How does a nanobody grip a surface made mostly of beta strands, where greasy side chains lie among acidic and polar ones? That is the problem posed by this site on a plasmid pRiA4b Orf3-like domain-containing protein. All structures and outcomes here are computed predictions, untested by experiment.

The target: MKKGYKLIYQFKIMLLDITPLIWRRIQVPDIYTFWDLHVAIQDAMGWSDYHLHEFQVVDPKSDELVYIGLPIEDDFKEVLDSRKLRISDYLSIHNRKASYLYDFGDNWIHDILLEEVLGRDLSVKYPRCIAGERACPPEDVGGVMGYRDLVEAMKNKKHPDREDLIDWLGREYDPESFDRMQIHFDDPDERLKNTY

The starting binder and first working design: DVQLVESGGGLVQPGGSLRLSCAASGFTESIYLMGWFRQAPGKEREFIGAIIIFLDYTYYAVSEKGRFTISRDNSKNTLYLQMNSLRPEDTAVYYCAAREGSIYDLGNRDGFYWGQGTLVTVSS

Here is the predicted structure of the unmutated complex.
Amino acid sequence: MKKGYKLIYQFKIMLLDITPLIWRRIQVPDIYTFWDLHVAIQDAMGWSDYHLHEFQVVDPKSDELVYIGLPIEDDFKEVLDSRKLRISDYLSIHNRKASYLYDFGDNWIHDILLEEVLGRDLSVKYPRCIAGERACPPEDVGGVMGYRDLVEAMKNKKHPDREDLIDWLGREYDPESFDRMQIHFDDPDERLKNTY
Amino acid sequence: DVQLVESGGGLVQPGGSLRLSCAASGFTESIYLMGWFRQAPGKEREFIGAIIIFLDYTYYAVSEKGRFTISRDNSKNTLYLQMNSLRPEDTAVYYCAAREGSIYDLGNRDGFYWGQGTLVTVSS
């Protein structure tokens, strides 16, 4: 749990390549690192954090595109460490946009828009999700193509893969389901300890 | 259903300028980048530059000469290529391209939508 902050960043998180749009609006402390933001996005969307992540953002000082995630030794691409960089060093009302990739195999790409910077409301626990629409695709469904196959199987009771997909998922999938009250945010410091 | 239509090509004298346009239609929210390529006679298609749409970030081929500028009209689905100080070696068919998804590697041309191309001839 982050402490000693006075400002809140409000983000809209929009999952690409799926129509109608799957999105969330979250509020996080301005002192968050990109690791902390990654954890909040995972929890707000409903992802399981089983895979690598990467942000793309234009560095406001250099005007160059930078990649922020978990560096891999001997990588041909420079990746800055998400655990060490504050979101406020890159994102502001003057530099509002980032891209967020989760799972390099399924290729789940999100547009991240900083909508507002707000004063902390002391009666509110942050982070929180304040709005959204539609259900997150299931983890490991096979990217956008696998998602489309799943949705088709849920619509058509005679679909040849329907029962296997329900058995795999453990439930029927409703692509329109969203309830922000079901969203629970992990402590990003605790998740980091359990990951490393 | 993505459709890209280039215009603005033609004959121009050395040292001249030309502005190419690419009108885009049928895009979904998933269009990640748009860019310009060219193909001179007898040569392979060569990358000029691109814009990452959501980030509004423009970048150019490493061999970029500083004479070409890519821009986009925020109120329209139109990509531009401003070409200045044109030389005979700039003679080529110029293509607009767009890619859905966030594939970073522009050397992989699979998954691009392509326009028909517009011919630019630079000659005395």

Numbering is sequential along each chain and follows no antibody scheme.

In CDR2, binder Leu55 rests against target Lys97 and Ala98. Does L55F leave binding better or worse? Neither; predicted binding looks about equal. The ring also reaches target Gln56, Val57, Val58, Leu65 and Ser99, but binder Phe54 loses some packing and binder Tyr32 a hydrogen bond, perhaps cancelling the gain. Leucine stays.

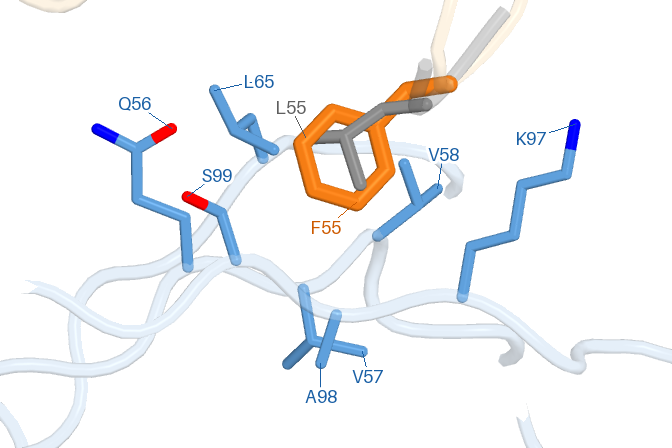
L55F near target Gln56, Val58 and Lys97, with the old side chain gray, the new one orange and target residues blue. These views use one predicted model apiece and draw its polar contacts as dashes; the text goes by what most predictions agree on, which may be fewer bonds.

Binder Tyr57 lies against target Val58, Glu64 and Leu65, while Tyr104 in CDR3 grazes a target patch including Gln56 and Tyr67. Would Y57L with Y104M improve the binder? Probably not; it looks far worse and is dropped. No reliable pose emerges. Losing the better-packed Tyr57 is the likelier cause, though the pair cannot establish that.

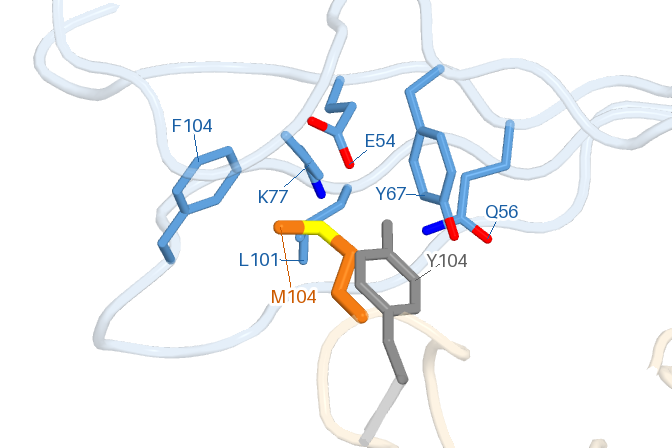
Y104M near target Gln56, Tyr67 and Leu101.

Binder Phe54 nestles among target Met14, Lys97, Ala98, Asp111, Ile112 and Leu113, and binder Leu55 shares Lys97 and Ala98. Is binding increased, decreased or unchanged by F54L with L55N? Sharply decreased, in the prediction, with no dependable placement. Shrinking one side chain and making its neighbor polar may strip away too much hydrophobic contact.

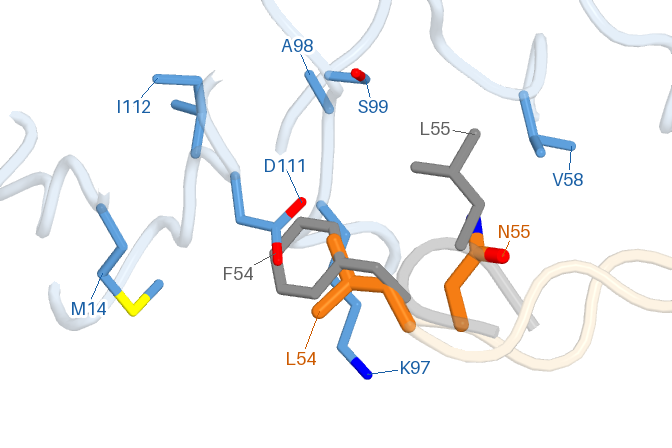
F54L and L55N, laid onto the earlier pose, near target Met14, Lys97 and Ala98.

In CDR1, binder Ser30 hydrogen-bonds to target Asp17, while binder Tyr57 covers target Val58, Glu64 and Leu65. Does S30R with Y57L bind better or worse than the working design? Far worse, as modelled, and its pose is uncertain. Suspicion falls again on Y57L, although arginine could contribute.

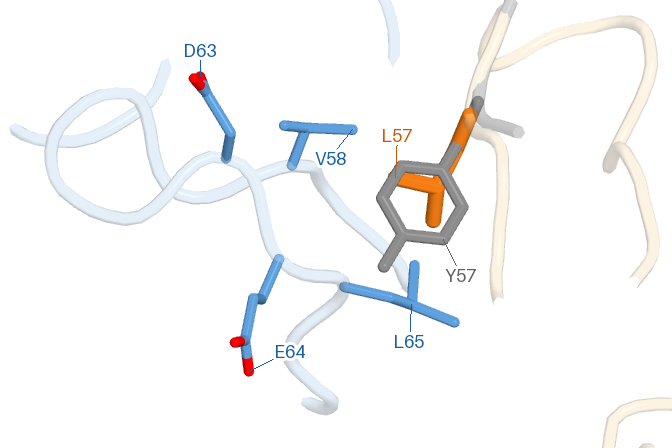
Y57L near target Val58, Glu64 and Leu65.

Would F54H alone, replacing the binder ring beside target Met14 and Leu113, make a better binder? Probably not; the mutant looks far worse and cannot be placed reliably. Histidine is aromatic but smaller and more polar, suggesting that this patch needs hydrophobic bulk as well as flatness.

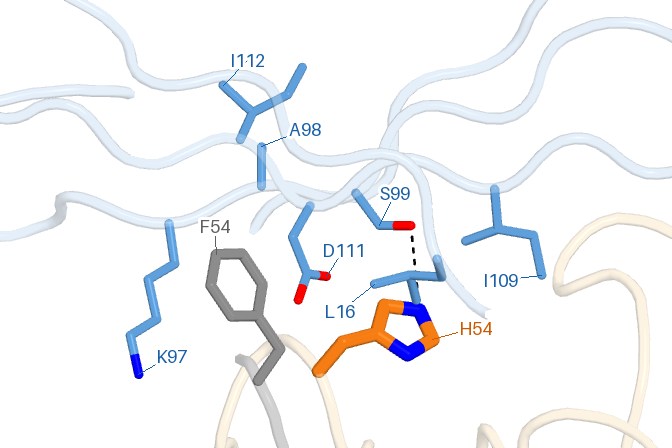
F54H near target Lys97, Ala98 and Asp111.

F54V removes the same well-packed ring, and Y104T shortens the binder tyrosine that skims target Gln56. Together, do they increase binding, decrease it or leave it unchanged? Predicted binding falls steeply, and no convincing complex forms. Valine plausibly cannot fill the ring's space, though its effect is not isolated. The start remains the working design.

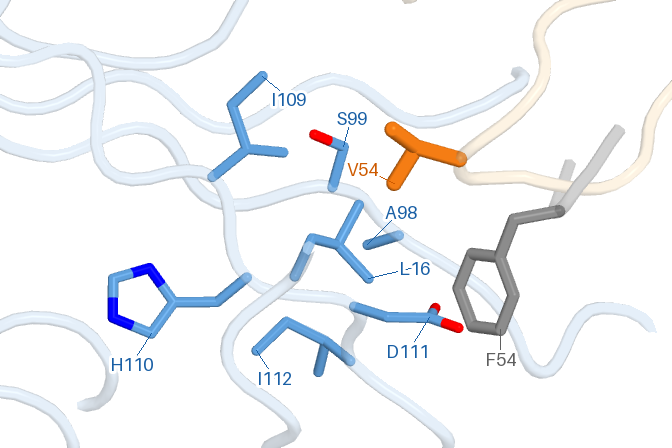
F54V near target Ala98, Asp111 and Ile112.

Binder Phe54 sits against target Met14 and Lys97, whereas binder Ile103 has no lasting contact. Does F54W with I103H leave binding better or worse? Better, by prediction, and this mutant becomes the working design.

Trp54 keeps most of the old packing and adds hydrogen bonds to the target backbone at Ala98 and Ile112. His103 only brushes target Asn107, and the backbone of binder Gly101 now bonds to target Asp17. Tryptophan offers a broad hydrophobic face plus an NH donor, which should suit exposed strand backbone, but neither edit can be credited alone.

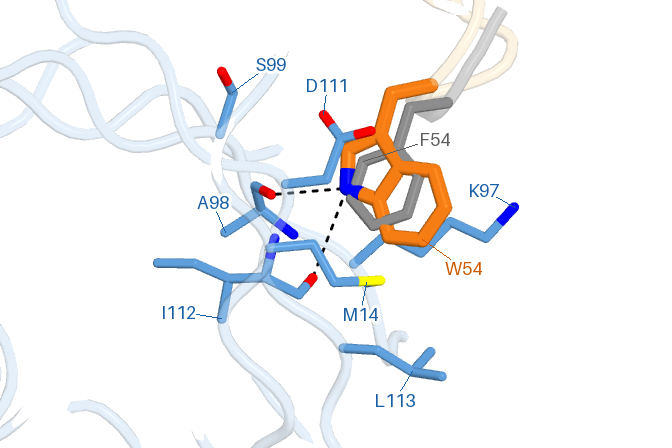
F54W near target Met14, Ala98 and Ile112.

Binder Thr28 grazes target Thr19, and binder Ser102 now hydrogen-bonds to target Asp17. Would T28K with S102R help? Probably not; it looks unchanged, and neither is kept. Lys28 finds no steady partner, Arg102 merely skims Asp17 and its surroundings, and binder Gly101 loses its bond. Positive charge near an acid is apparently not enough.

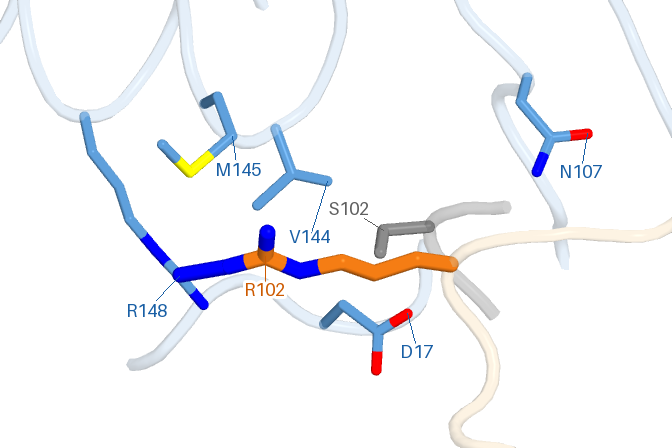
S102R near target Asp17, Asn107 and Val144.

Binder Gly101 meets target Asp17 through its backbone. Is binding increased, decreased or unchanged by G101R? Increased, as computed, and the edit is carried forward.

Arg101 lies along target Leu16 and Ile109 and forms a salt bridge with target Asp111. A hydrocarbon stem with a charged tip matches this mixed surface, which probably outweighs the contacts lost by binder Trp54, Tyr57 and Tyr104.

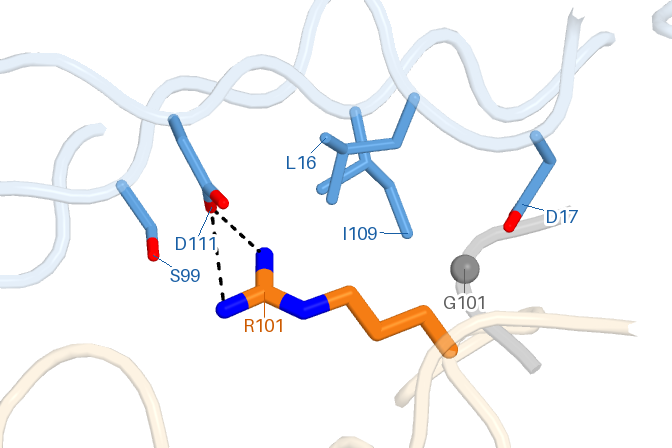
G101R near target Leu16, Ile109 and Asp111.

Binder Tyr32 hydrogen-bonds to target Gln56, while binder Gly107 has no stable contact. Does Y32R with G107E leave binding better or worse? Better, in the prediction, so both join the working design.

Arg32 forms a salt bridge with target Asp111, and Glu107 remains without a steady partner. The pose shifts: binder Arg101 now pairs with target Asp17, while binder Glu29 and Ser30 lose their contacts there. Binder Tyr57 gains a hydrogen bond to target Glu64, and binder His103 settles against target Gln56. Giving each aspartate an arginine and easing the repulsion from Glu29 may explain the gain, though the edits are not tested separately.

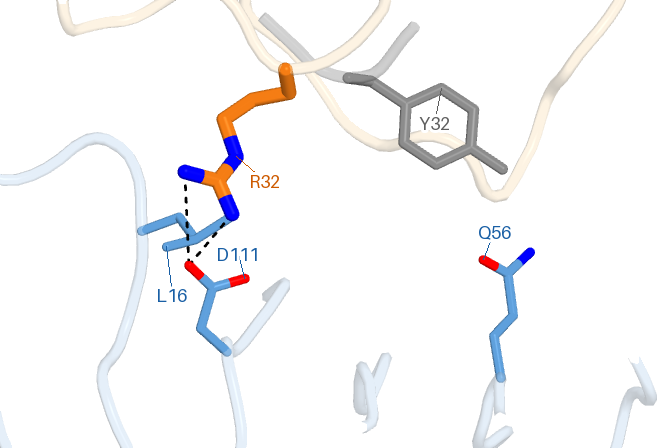
Y32R near target Leu16, Gln56 and Asp111.

Binder His103 now hydrogen-bonds to target Gln56 and Ser99, and binder Tyr104 leans on target Gln56 and Ile109. Would H103A with Y104V improve matters? Probably not; the mutant looks equivalent and is set aside. Ala103 hardly reaches Gln56, while Val104 meets target Leu101 and Ile109. Either the histidine's bonds add little or the valine compensates.

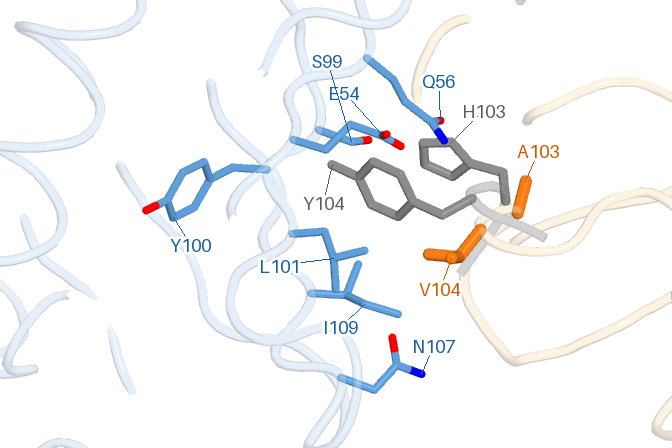
H103A and Y104V near target Gln56, Ser99 and Ile109.

Binder Trp54 presses against target Met14, Lys97, Asp111 and Leu113 and bonds to the backbone of Ala98. Does W54N increase binding, decrease it or leave it unchanged? Modelled binding drops greatly, leaving no trustworthy pose. Asparagine can also donate a hydrogen bond, so the missing ring surface is the likely problem.

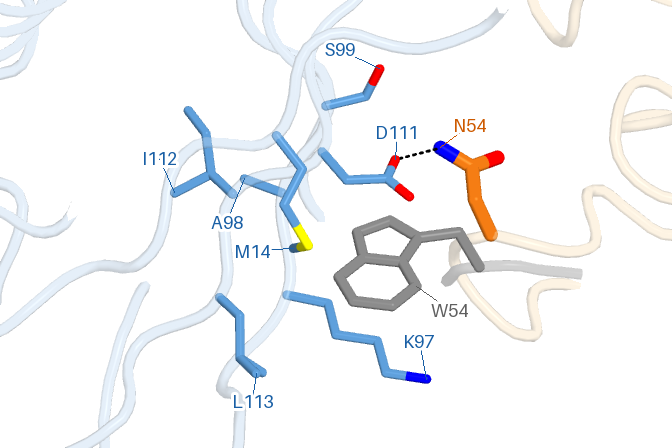
W54N near target Met14, Ala98 and Leu113.

Binder Arg101 holds a salt bridge with target Asp17. Does R101Y leave binding better or worse? Neither; expected binding is about the same. Tyr101 hydrogen-bonds to target Gln56 and rests on target Ile109, apparently a fair exchange for the charge pair. Arginine stays.

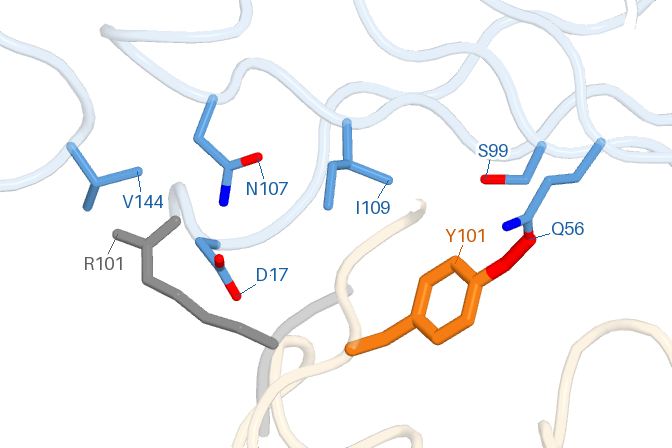
R101Y near target Asp17, Gln56 and Ile109.

Binder Leu55 touches target Gln56, Lys97 and Ala98, and binder Tyr104 touches target Gln56 and Ile109. Would L55F with Y104E make the binder better? Probably not; it looks unchanged, and neither is adopted. Phe55 again spreads toward target Val58 and Leu65, while Glu104 only grazes target Asn107. As before, the wider footprint brings no evident benefit.

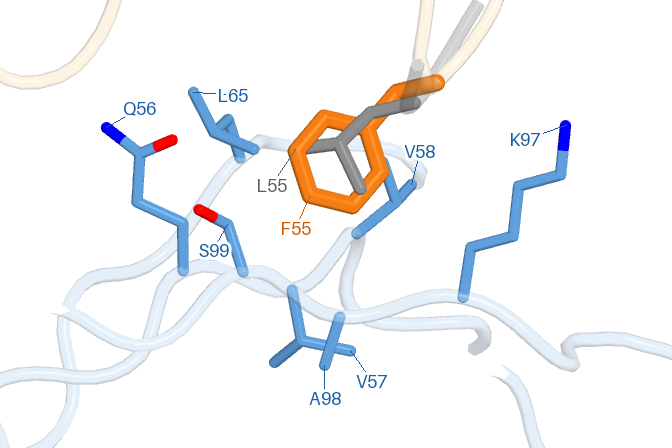
L55F near target Val58, Leu65 and Ala98.

Binder Tyr57 covers target Val58, Glu64 and Leu65, hydrogen-bonding to Glu64 and the Leu65 backbone. Is binding increased, decreased or unchanged by Y57K? Decreased, by prediction, so tyrosine stays. Lys57 still touches Val58 and Glu64 and gains a salt bridge and a backbone bond with target Asp63, but gives up Leu65 and the tyrosine's hydrogen bonds. The new charge pair seems unable to repay that loss.

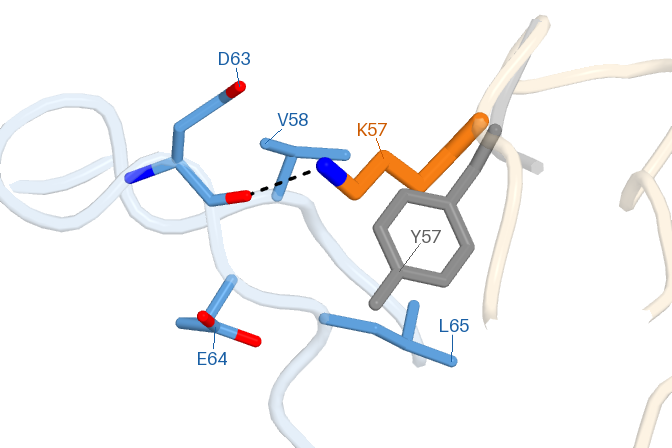
Y57K near target Asp63, Glu64 and Leu65.

Binder Tyr104 still rests on target Gln56 and Ile109. Does Y104T alone leave binding better or worse? Neither; computed binding is about equal, and the edit is not kept. Thr104 makes no lasting contact, so the tyrosine's packing appears dispensable. This points to F54V in the earlier pairing with Y104T, although the pose has since changed.

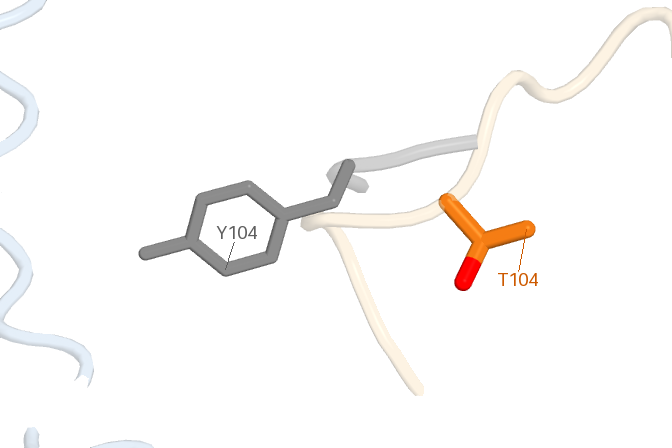
Y104T, with the old binder laid onto the new pose and no target residue close enough to draw.

Would W54D with Y104L help, replacing the binder rings that lie against target Met14 and Ile109, respectively? Probably not; it looks far worse, with no credible pose. Since binder position 104 tolerates other changes, Asp54 is the likelier cause: it removes the ring and would bring negative charge beside target Asp111.

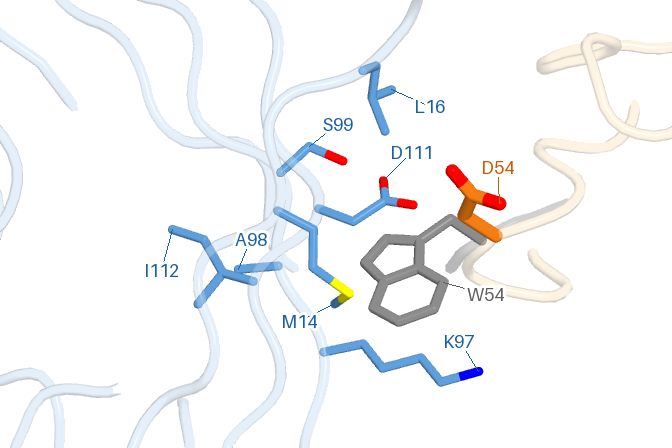
W54D, laid onto the earlier pose, near target Met14, Lys97 and Asp111.

Binder Tyr57 bonds to target Glu64 and Leu65, and binder Tyr104 contacts target Gln56 and Ile109. Does Y57E with Y104D increase binding, decrease it or leave it unchanged? Predicted binding decreases greatly, and the mutant has no settled placement. Glu57 would lose the ring's packing and face the acidic target Asp63 and Glu64, though Asp104 may share the blame. Neither edit is kept.

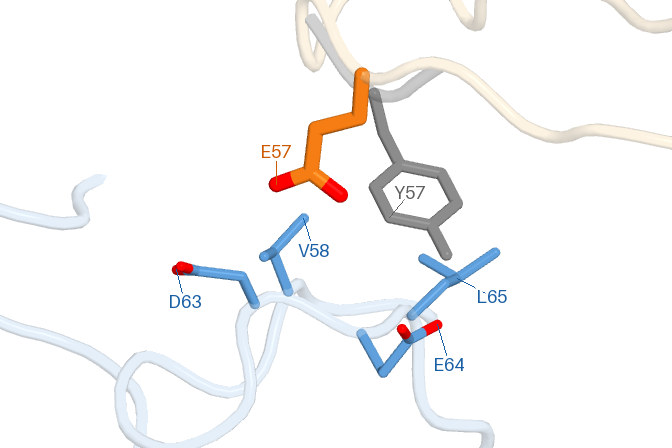
Y57E, laid onto the earlier pose, near target Val58, Asp63 and Glu64.

The best design overall carries Y32R, F54W, G101R, I103H and G107E. It is predicted to bind far better than the start, with moderate confidence in the modelled interface.

Its sequence: DVQLVESGGGLVQPGGSLRLSCAASGFTESIRLMGWFRQAPGKEREFIGAIIIWLDYTYYAVSEKGRFTISRDNSKNTLYLQMNSLRPEDTAVYYCAARERSHYDLENRDGFYWGQGTLVTVSS

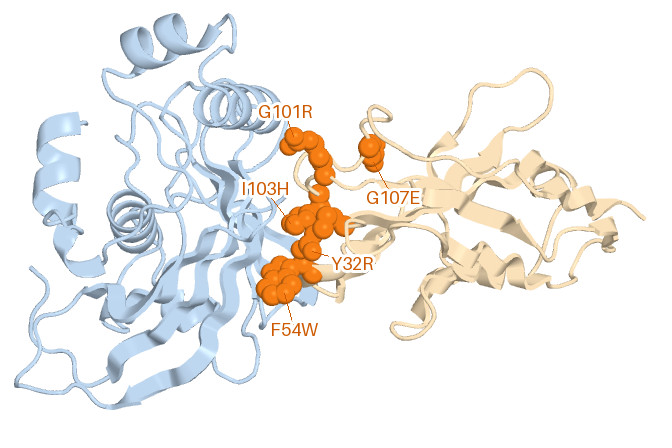
The final complex, with the target pale blue, the binder pale orange and side chains that differ from the start as orange spheres.

What, then, does this target want from a binder? The predictions favor aromatic anchors in CDR2. Binder position 54 needs a large hydrophobic ring against target Met14 and Leu113, and tryptophan there can also bond to the target backbone. Binder position 57 favors tyrosine, which combines packing and hydrogen bonding around target Val58, Glu64 and Leu65.

Around those anchors, the predictions favor arginines at binder positions 32 and 101, paired with target Asp111 and Asp17, although Arg32 is tested only alongside Glu107 and tyrosine serves about as well at 101. Binder position 55 accepts leucine or phenylalanine, and positions 103 and 104 appear tolerant. The changes to avoid are smaller side chains at 54, whether greasy or polar, and loss of the ring at 57, with acids looking a poor choice at either.